# Side-chain changes in a minibinder against an IS110 family transposase

The surface that the binder covered on this IS110 family transposase was formed from several helices and their neighbouring loops. It combined a patch of leucine and aromatic side chains with polar groups at the end of one helix and an arginine on a loop. All structures and binding outcomes described here were computed, not measured.

Target sequence: MEMVSNFAGIDVASRWLDICLNDGSVERIDNSFTAITEWVASLPQVTAIAMEATGRYHSLLASIAFQHGHTVYVLNPRAVYYYAVGIGRRQKSDKADAAVIRRYLCNEHDNLKPWKPATANQELIKMLTNHRASVVNVNST

Starting binder, 63 residues: SDEYIQMRVLMKAQTAFEKNGIKLKAKQYSLYDQVIALWMNIDDEDELFAEVDKVIAEFVAQN

Predicted complex (target, then binder):
Amino acid sequence: MEMVSNFAGIDVASRWLDICLNDGSVERIDNSFTAITEWVASLPQVTAIAMEATGRYHSLLASIAFQHGHTVYVLNPRAVYYYAVGIGRRQKSDKADAAVIRRYLCNEHDNLKPWKPATANQELIKMLTNHRASVVNVNST
Amino acid sequence: SDEYIQMRVLMKAQTAFEKNGIKLKAKQYSLYDQVIALWMNIDDEDELFAEVDKVIAEFVAQN
């Protein structure tokens, strides 16, 4: 946990996620079960992943990332906003972009409490994503 | 809660696969994407589950 060196900041919307990685690049994926599962599986190492609480829109990403062994932070949007003001960033709205969220995470992760899902949700997502390989069943009708 | 409702929609989809012997991950993930999209866009719980049931029924009929 204190040895995590890979950080992602996520700007969550209803239909998509904007992802800022260590290289400062931003990519967009759908806010869907398939796109999130593929993205999380593509990460080469354990990653600290931060997003702002956005009602229902962050919870699928948070749950799938947690189940894949990543460290998840669901942040208070007001805390991120005032952080951005404090470092001199001009914010267009109360919602921070992915780069600001990543920067906040990089600087504050030692003081943040990782998020975890309710136990029932953990078990469900594990079942849905940890389904046994169906190589024999892939080509069956 | 939103997590609880999310869990319920995914459970209904998973139950449909188990009941009907559907094992292809691509088909399962497609249905998960459909019910998640409904959950993302429908605030009223009764309306949400009516639409989820409709989507699941159509999926089962086609597979």

In the first helix of the starting binder, M7, L10, M11 and Q14 lay along target A120, L124, M127 and L128, while Q6 met S59 and L60. The second helix brought Y29, Y32 and D33 to the target's F33 region and I36 to L60. Binder D2, W39, I42 and D43 surrounded target R56. All changes below were made in the binder.

## 1. Q6D/D43E

With Q6D/D43E, binding would probably be severely compromised. Q6 had hydrogen-bonded to target S59 and rested against L60, and loop residue D43 had formed a salt bridge with R56. The mutant could not be placed reliably. Glutamate kept the charge at 43, whereas aspartate shortened side chain 6 and put a charge beside a leucine, making Q6D the likelier cause.

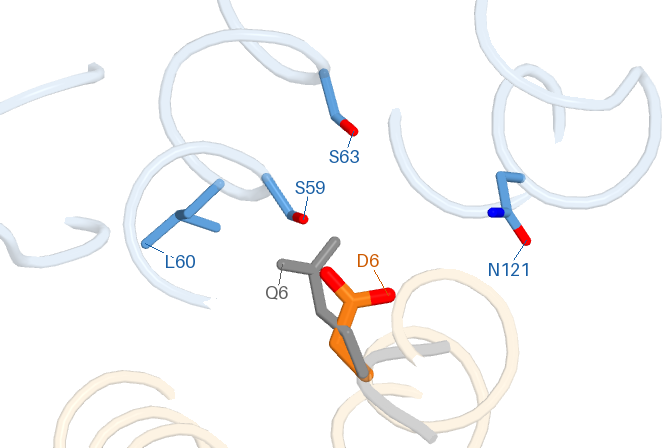
Q6D near target S59, L60, S63 and N121, with the old side chain in gray, the new one in orange and target residues in blue. Each close-up shows one of several predicted models, with close polar atoms joined by dashes; only those that persist from model to model count as bonds in the text.

## 2. W39T/M40Q

For W39T/M40Q, predicted binding deteriorated sharply. In the second helix, W39 had lain against target R56 and bonded to it through the backbone, while M40 had contacted N31 and Y57. No dependable complex emerged. Both changes replaced largely nonpolar side chains with polar ones, which may have covered this loop poorly.

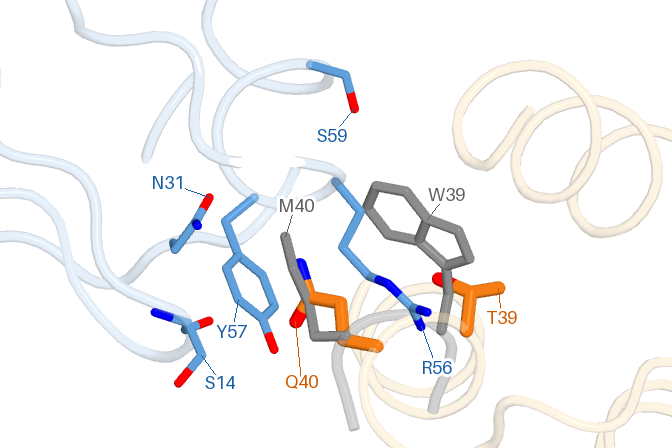
W39T and M40Q near target N31, R56 and Y57.

## 3. Y29W/D33Q

Carrying Y29W/D33Q, the binder was heavily impaired in predicted binding. Y29 had covered target F33, T34 and T37, and D33 had hydrogen-bonded to T34 and the backbone of F33 and T34. The mutant sat differently, with W29 against F66, Q67 and P117, and Q33 touching F33 and I64 and bonding to S63 and Q67. These contacts apparently did not compensate for the original arrangement.

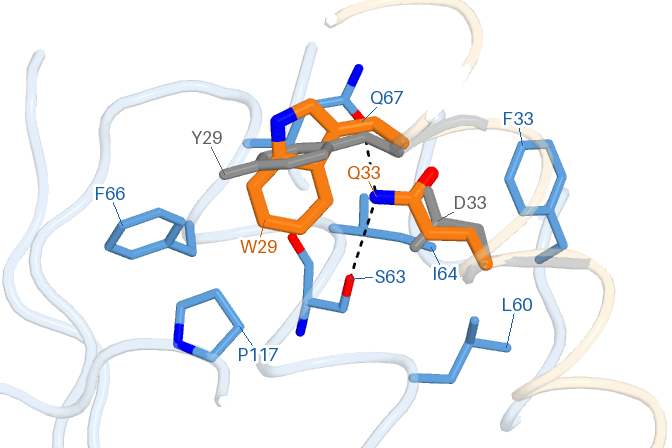
Y29W and D33Q near target F33, S63, F66 and Q67, with the old binder laid onto the new pose.

## 4. L10I/Q14E

In the model, L10I/Q14E left the binder far worse at binding the target, with no reliable placement. Both first-helix residues had touched target L128, and Q14 had also reached M127. Isoleucine branches closer to the backbone than leucine, and glutamate brings charge to a nonpolar patch; either could have spoiled the fit.

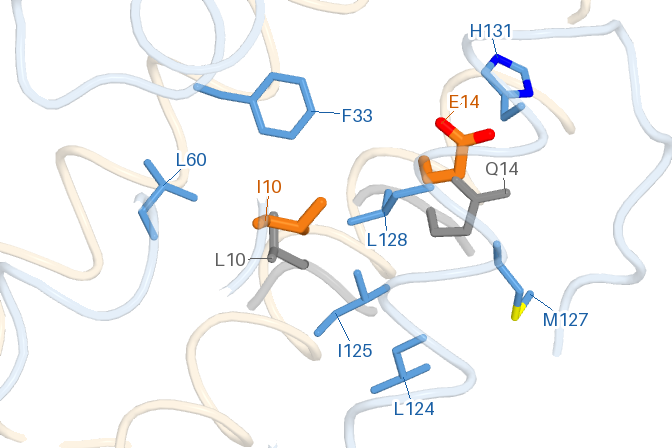
L10I and Q14E near target L124, M127 and L128.

## 5. M7Y/W39F

M7Y/W39F probably left the binder holding the target more tightly, and the mutant became the best design so far. Y7 retained methionine's contacts with target A120 and L124, and F39 retained tryptophan's contact and backbone bond with R56. The salt bridge to R56 passed from binder D43 to D2. The rings may have fitted better, but neither change could be credited alone.

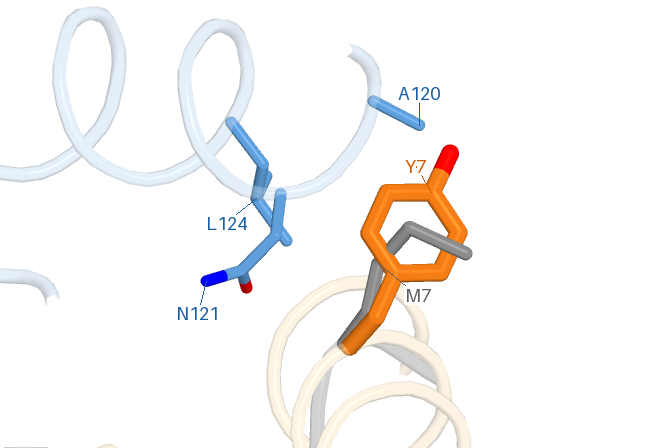
M7Y near target A120, N121 and L124.

## 6. L10M/M40Q

The binder bearing L10M/M40Q was predicted to stick far worse than the best design so far. M10 kept target L128 and added F33, whereas Q40 kept Y57 but lost L60. Binder E3 also lost a hydrogen bond to N121, and Q14 lost contact with L128. A polar amide may have suited position 40 poorly, although the losses extended across both helices.

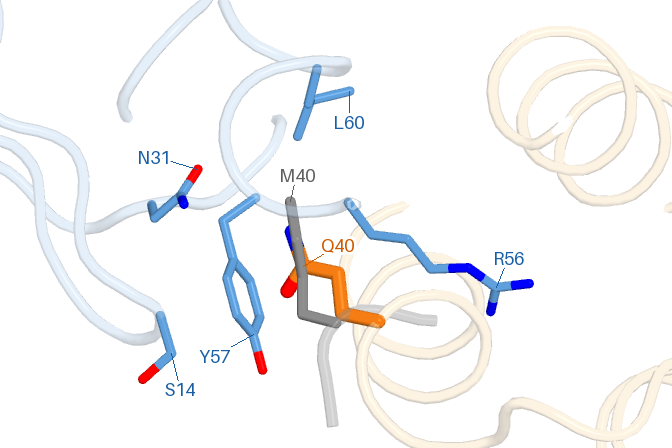
M40Q near target R56, Y57 and L60.

## 7. Y7I/M40Q

With Y7I/M40Q, binding would probably be greatly weakened. The binder shifted, and I7 met target N121 and L124 in place of A120 and L124. Q40 again lost L60, and the bond from binder E3 to N121 disappeared. The recurrence cast suspicion on M40Q, although it was never tested alone.

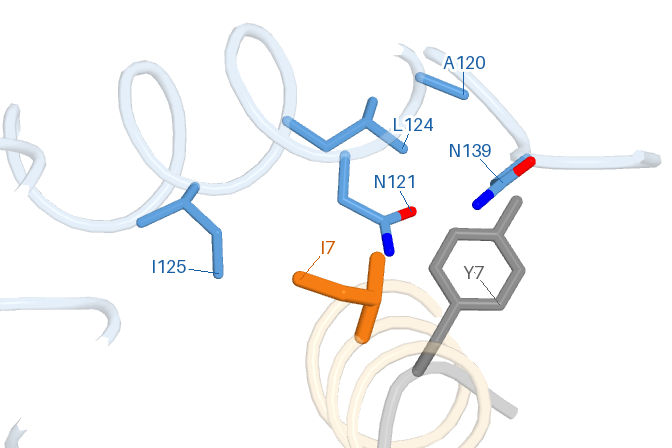
Y7I near target A120, N121 and L124.

## 8. I5V/Q6R

For I5V/Q6R, computed binding deteriorated markedly, and the binder's position became uncertain. I5 had only grazed target R56, but Q6 had fitted against S59 and L60, bonding to the serine and the leucine backbone. A long, charged arginine plausibly could not reproduce this fit.

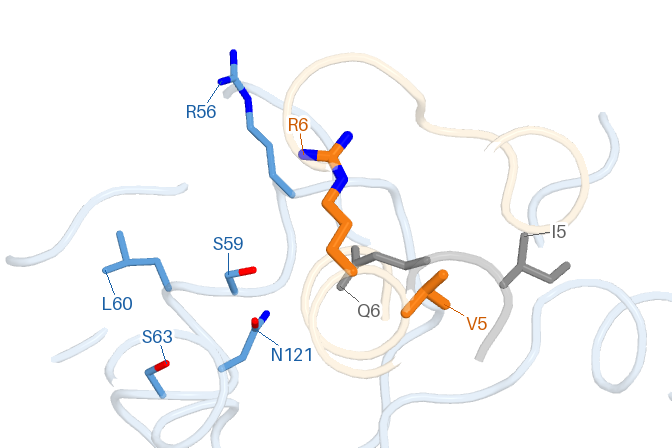
I5V and Q6R near target R56, S59 and L60.

## 9. D33K/I42L

Carrying D33K/I42L, the binder was severely impaired in modelled binding and found no trustworthy position. Loop residue I42 had bonded to target R56 through its backbone, which leucine could in principle also do. Lysine, however, could not replace D33 as an acceptor for the backbone NH groups of F33 and T34, and seemed the more disruptive change.

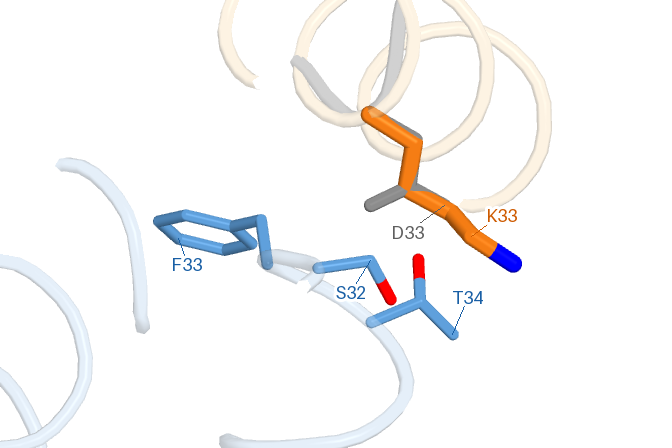
D33K near target S32, F33 and T34, with the mutant laid onto the earlier design's pose.

## 10. D2Y/L10P

In the model, D2Y/L10P left the binder much worse at binding, without a credible complex. Tyrosine removed the charge behind D2's salt bridge to target R56. Proline replaced the leucine that had met L128 and, lacking a backbone NH, may also have distorted the first helix.

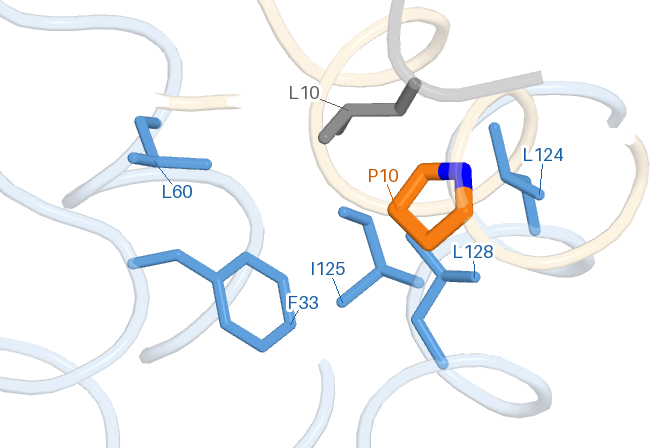
L10P near target F33, L124 and L128, with the mutant laid onto the earlier design's pose.

## 11. L10M/D33A

L10M/D33A probably left the binder attached far less tightly, and its placement was unresolved. Alanine could not make D33's hydrogen bonds to target F33 and T34. Methionine had still reached L128 in mutant 6, which pointed towards D33A, although that mutant had also fared badly.

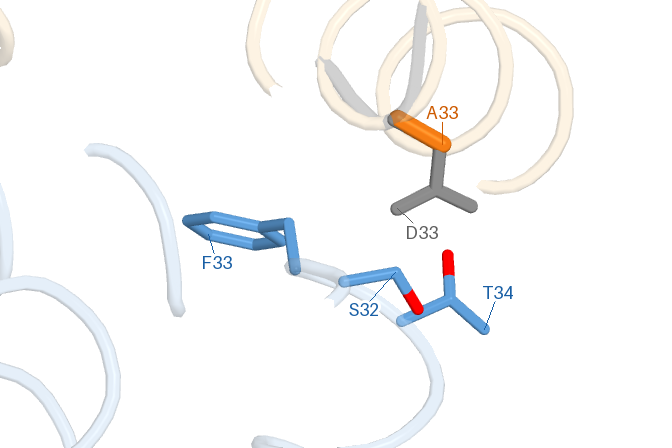
D33A near target S32, F33 and T34, with the mutant laid onto the earlier design's pose.

## 12. Q6H/M11R

The binder bearing Q6H/M11R was expected to stick much worse than the best design so far. No reliable arrangement was found. Histidine's rigid ring may have missed the bonds that Q6 made to target S59 and L60, while arginine introduced charge where M11 had touched L124.

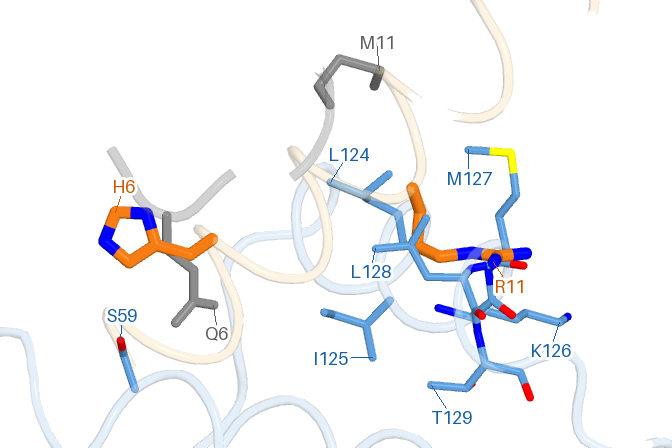
Q6H and M11R near target S59, L124 and L128, with the mutant laid onto the earlier design's pose.

## 13. Y4D/L38A

With Y4D/L38A, binding would probably be little affected. Neither position, in the first and second helix respectively, contacted the target consistently before or after, which may explain the tolerance. Binder Q6 gained a bond to N121 and M40 a contact with N31, without evident benefit, and the changes were not retained.

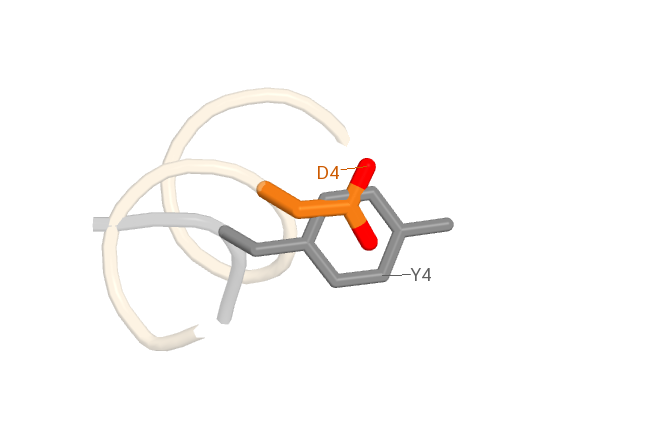
Y4D, with no target residue close enough to be drawn.

## 14. Y32T/I42V

For Y32T/I42V, predicted binding fell steeply, and no convincing complex formed. Y32 had spanned target F33 and L128, a distance that threonine was probably too small to cover. Valine retained the backbone through which I42 had bonded to R56, though an effect on the loop could not be excluded.

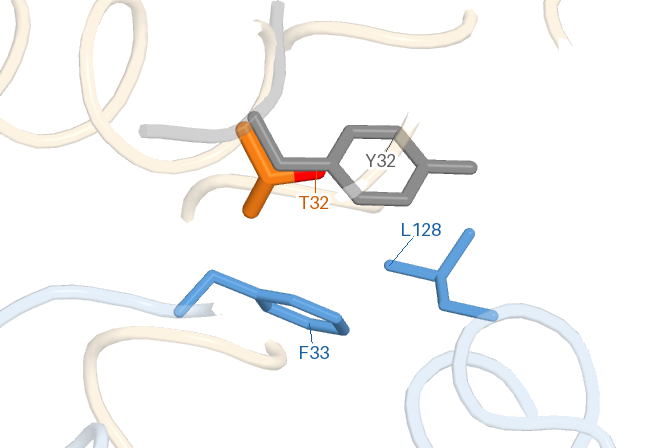
Y32T near target F33 and L128, with the mutant laid onto the earlier design's pose.

## 15. Y7M/Y32L

Carrying Y7M/Y32L, the binder was greatly impaired in computed binding and could not be positioned with confidence. Methionine had already reached target A120 and L124 from position 7 in the starting design. Suspicion therefore fell mainly on the loss of the ring between F33 and L128, which leucine's hydrophobicity alone may not have replaced.

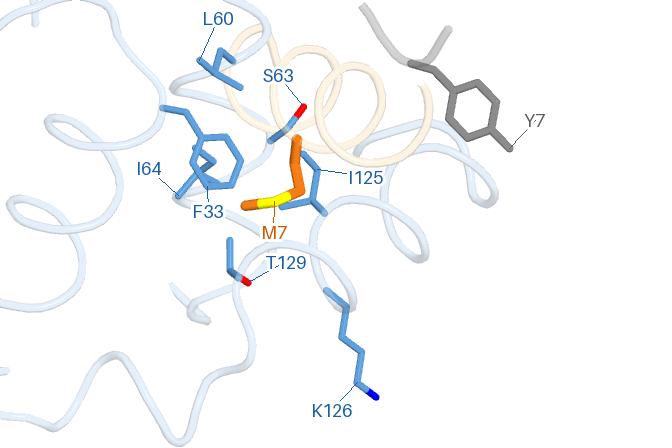
Y7M near target L60, S63 and I125, with the mutant laid onto the earlier design's pose.

## 16. L24D/D43E

In the model, L24D/D43E left the binder better at binding, and this became the best design so far. Both positions lay in loops: 24 had no lasting target contact, and 43 only brushed R56, before and after. The contacts did not explain the gain. The acceptability of D43E here did strengthen the case against Q6D in mutant 1.

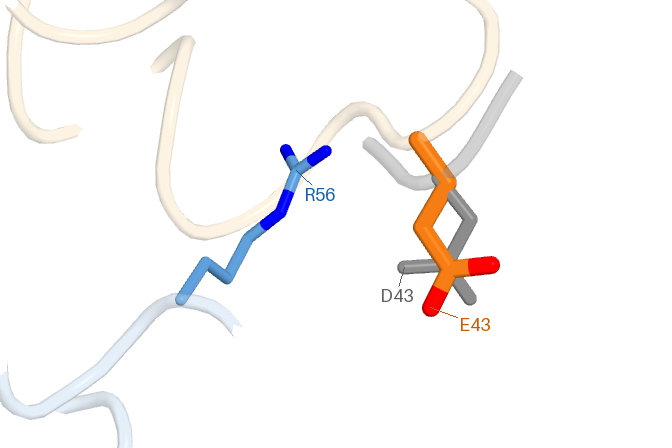
D43E near target R56.

## 17. Q14Y/Y29M

Q14Y/Y29M probably left the binder holding the target less tightly. Y14 lost glutamine's light contact with target M127 and L128. M29 still met F33, T34 and T37, but a flexible chain may have covered them less well than a ring. Either change could have accounted for the decline.

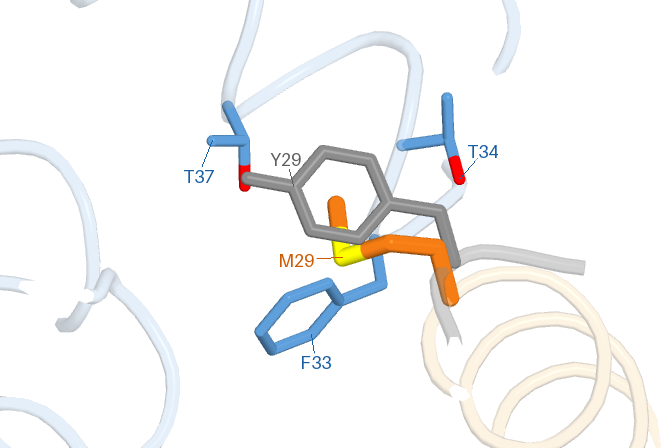
Y29M near target F33, T34 and T37.

## 18. Y4N/Y7A

The binder bearing Y4N/Y7A was predicted to stick about as well as the best design so far, which was kept. In that design, Y7 had bonded to target S63 and touched N121, L124 and I125; alanine retained only L124. N4 turned a marginal contact with N121 into a hydrogen bond, and binder Q6 switched from the side chain of S59 to its backbone. Either the ring at 7 was dispensable or N4 offset its loss.

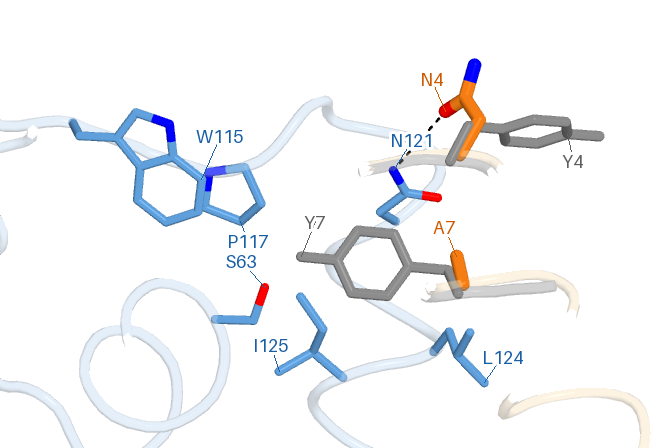
Y4N and Y7A near target S63, N121, L124 and I125.

## 19. F17L/M40L

With F17L/M40L, binding would probably be improved, and both changes were kept. Position 17, in the first helix, had no consistent target contact with either residue. Where M40 had touched only target Y57, L40 reached N31, R56 and Y57. This broader nonpolar coverage offered a plausible explanation, although F17L may have contributed indirectly.

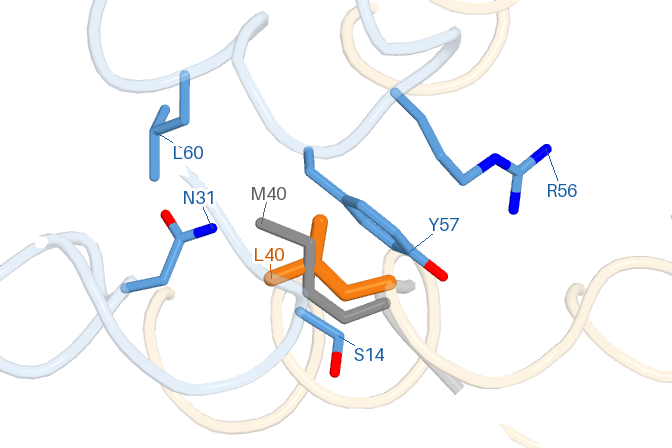
M40L near target N31, R56 and Y57.

## The final design and the preferences of the target

The best design overall carried M7Y/F17L/L24D/W39F/M40L/D43E. It had a confidently modelled interface and far better predicted binding than the starting binder.

Final sequence: SDEYIQYRVLMKAQTALEKNGIKDKAKQYSLYDQVIALFLNIEDEDELFAEVDKVIAEFVAQN

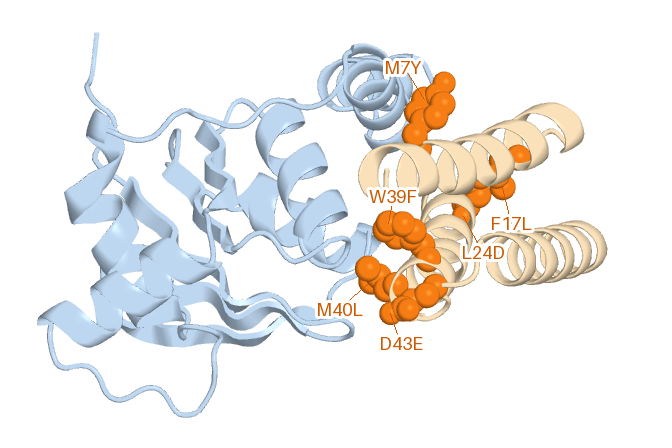
The whole final complex, with the target in pale blue, the binder in pale orange and side chains that differ from the start as orange spheres.

Because changes came in pairs, the preferences of individual positions remained inferences. The predictions favored glutamine at binder position 6, bonding to target S59, S63 and the L60 backbone, and aspartate at 33, bonding to F33 and T34. Acidic D2 paired with R56, and E3 bonded to N121 and the A118 backbone.

For the nonpolar surface, the predictions favored tyrosine at 32 between target F33 and L128, tyrosine at 29 over F33, T34 and T37, and L10, M11 and Q14 along L124, M127 and L128, with I36 against L60. Phenylalanine at 39 and leucine at 40 suited the R56–Y57 loop. Tyrosine at 7 belonged to the best design, although alanine was tolerated alongside N4.

The predictions argued against replacing Q6, L10 or D33, removing the ring at 32, placing glutamine at 40, or adding charge beside the target's leucines. Positions with little or no target contact, namely 4, 17, 24 and 38, offered the most room for change.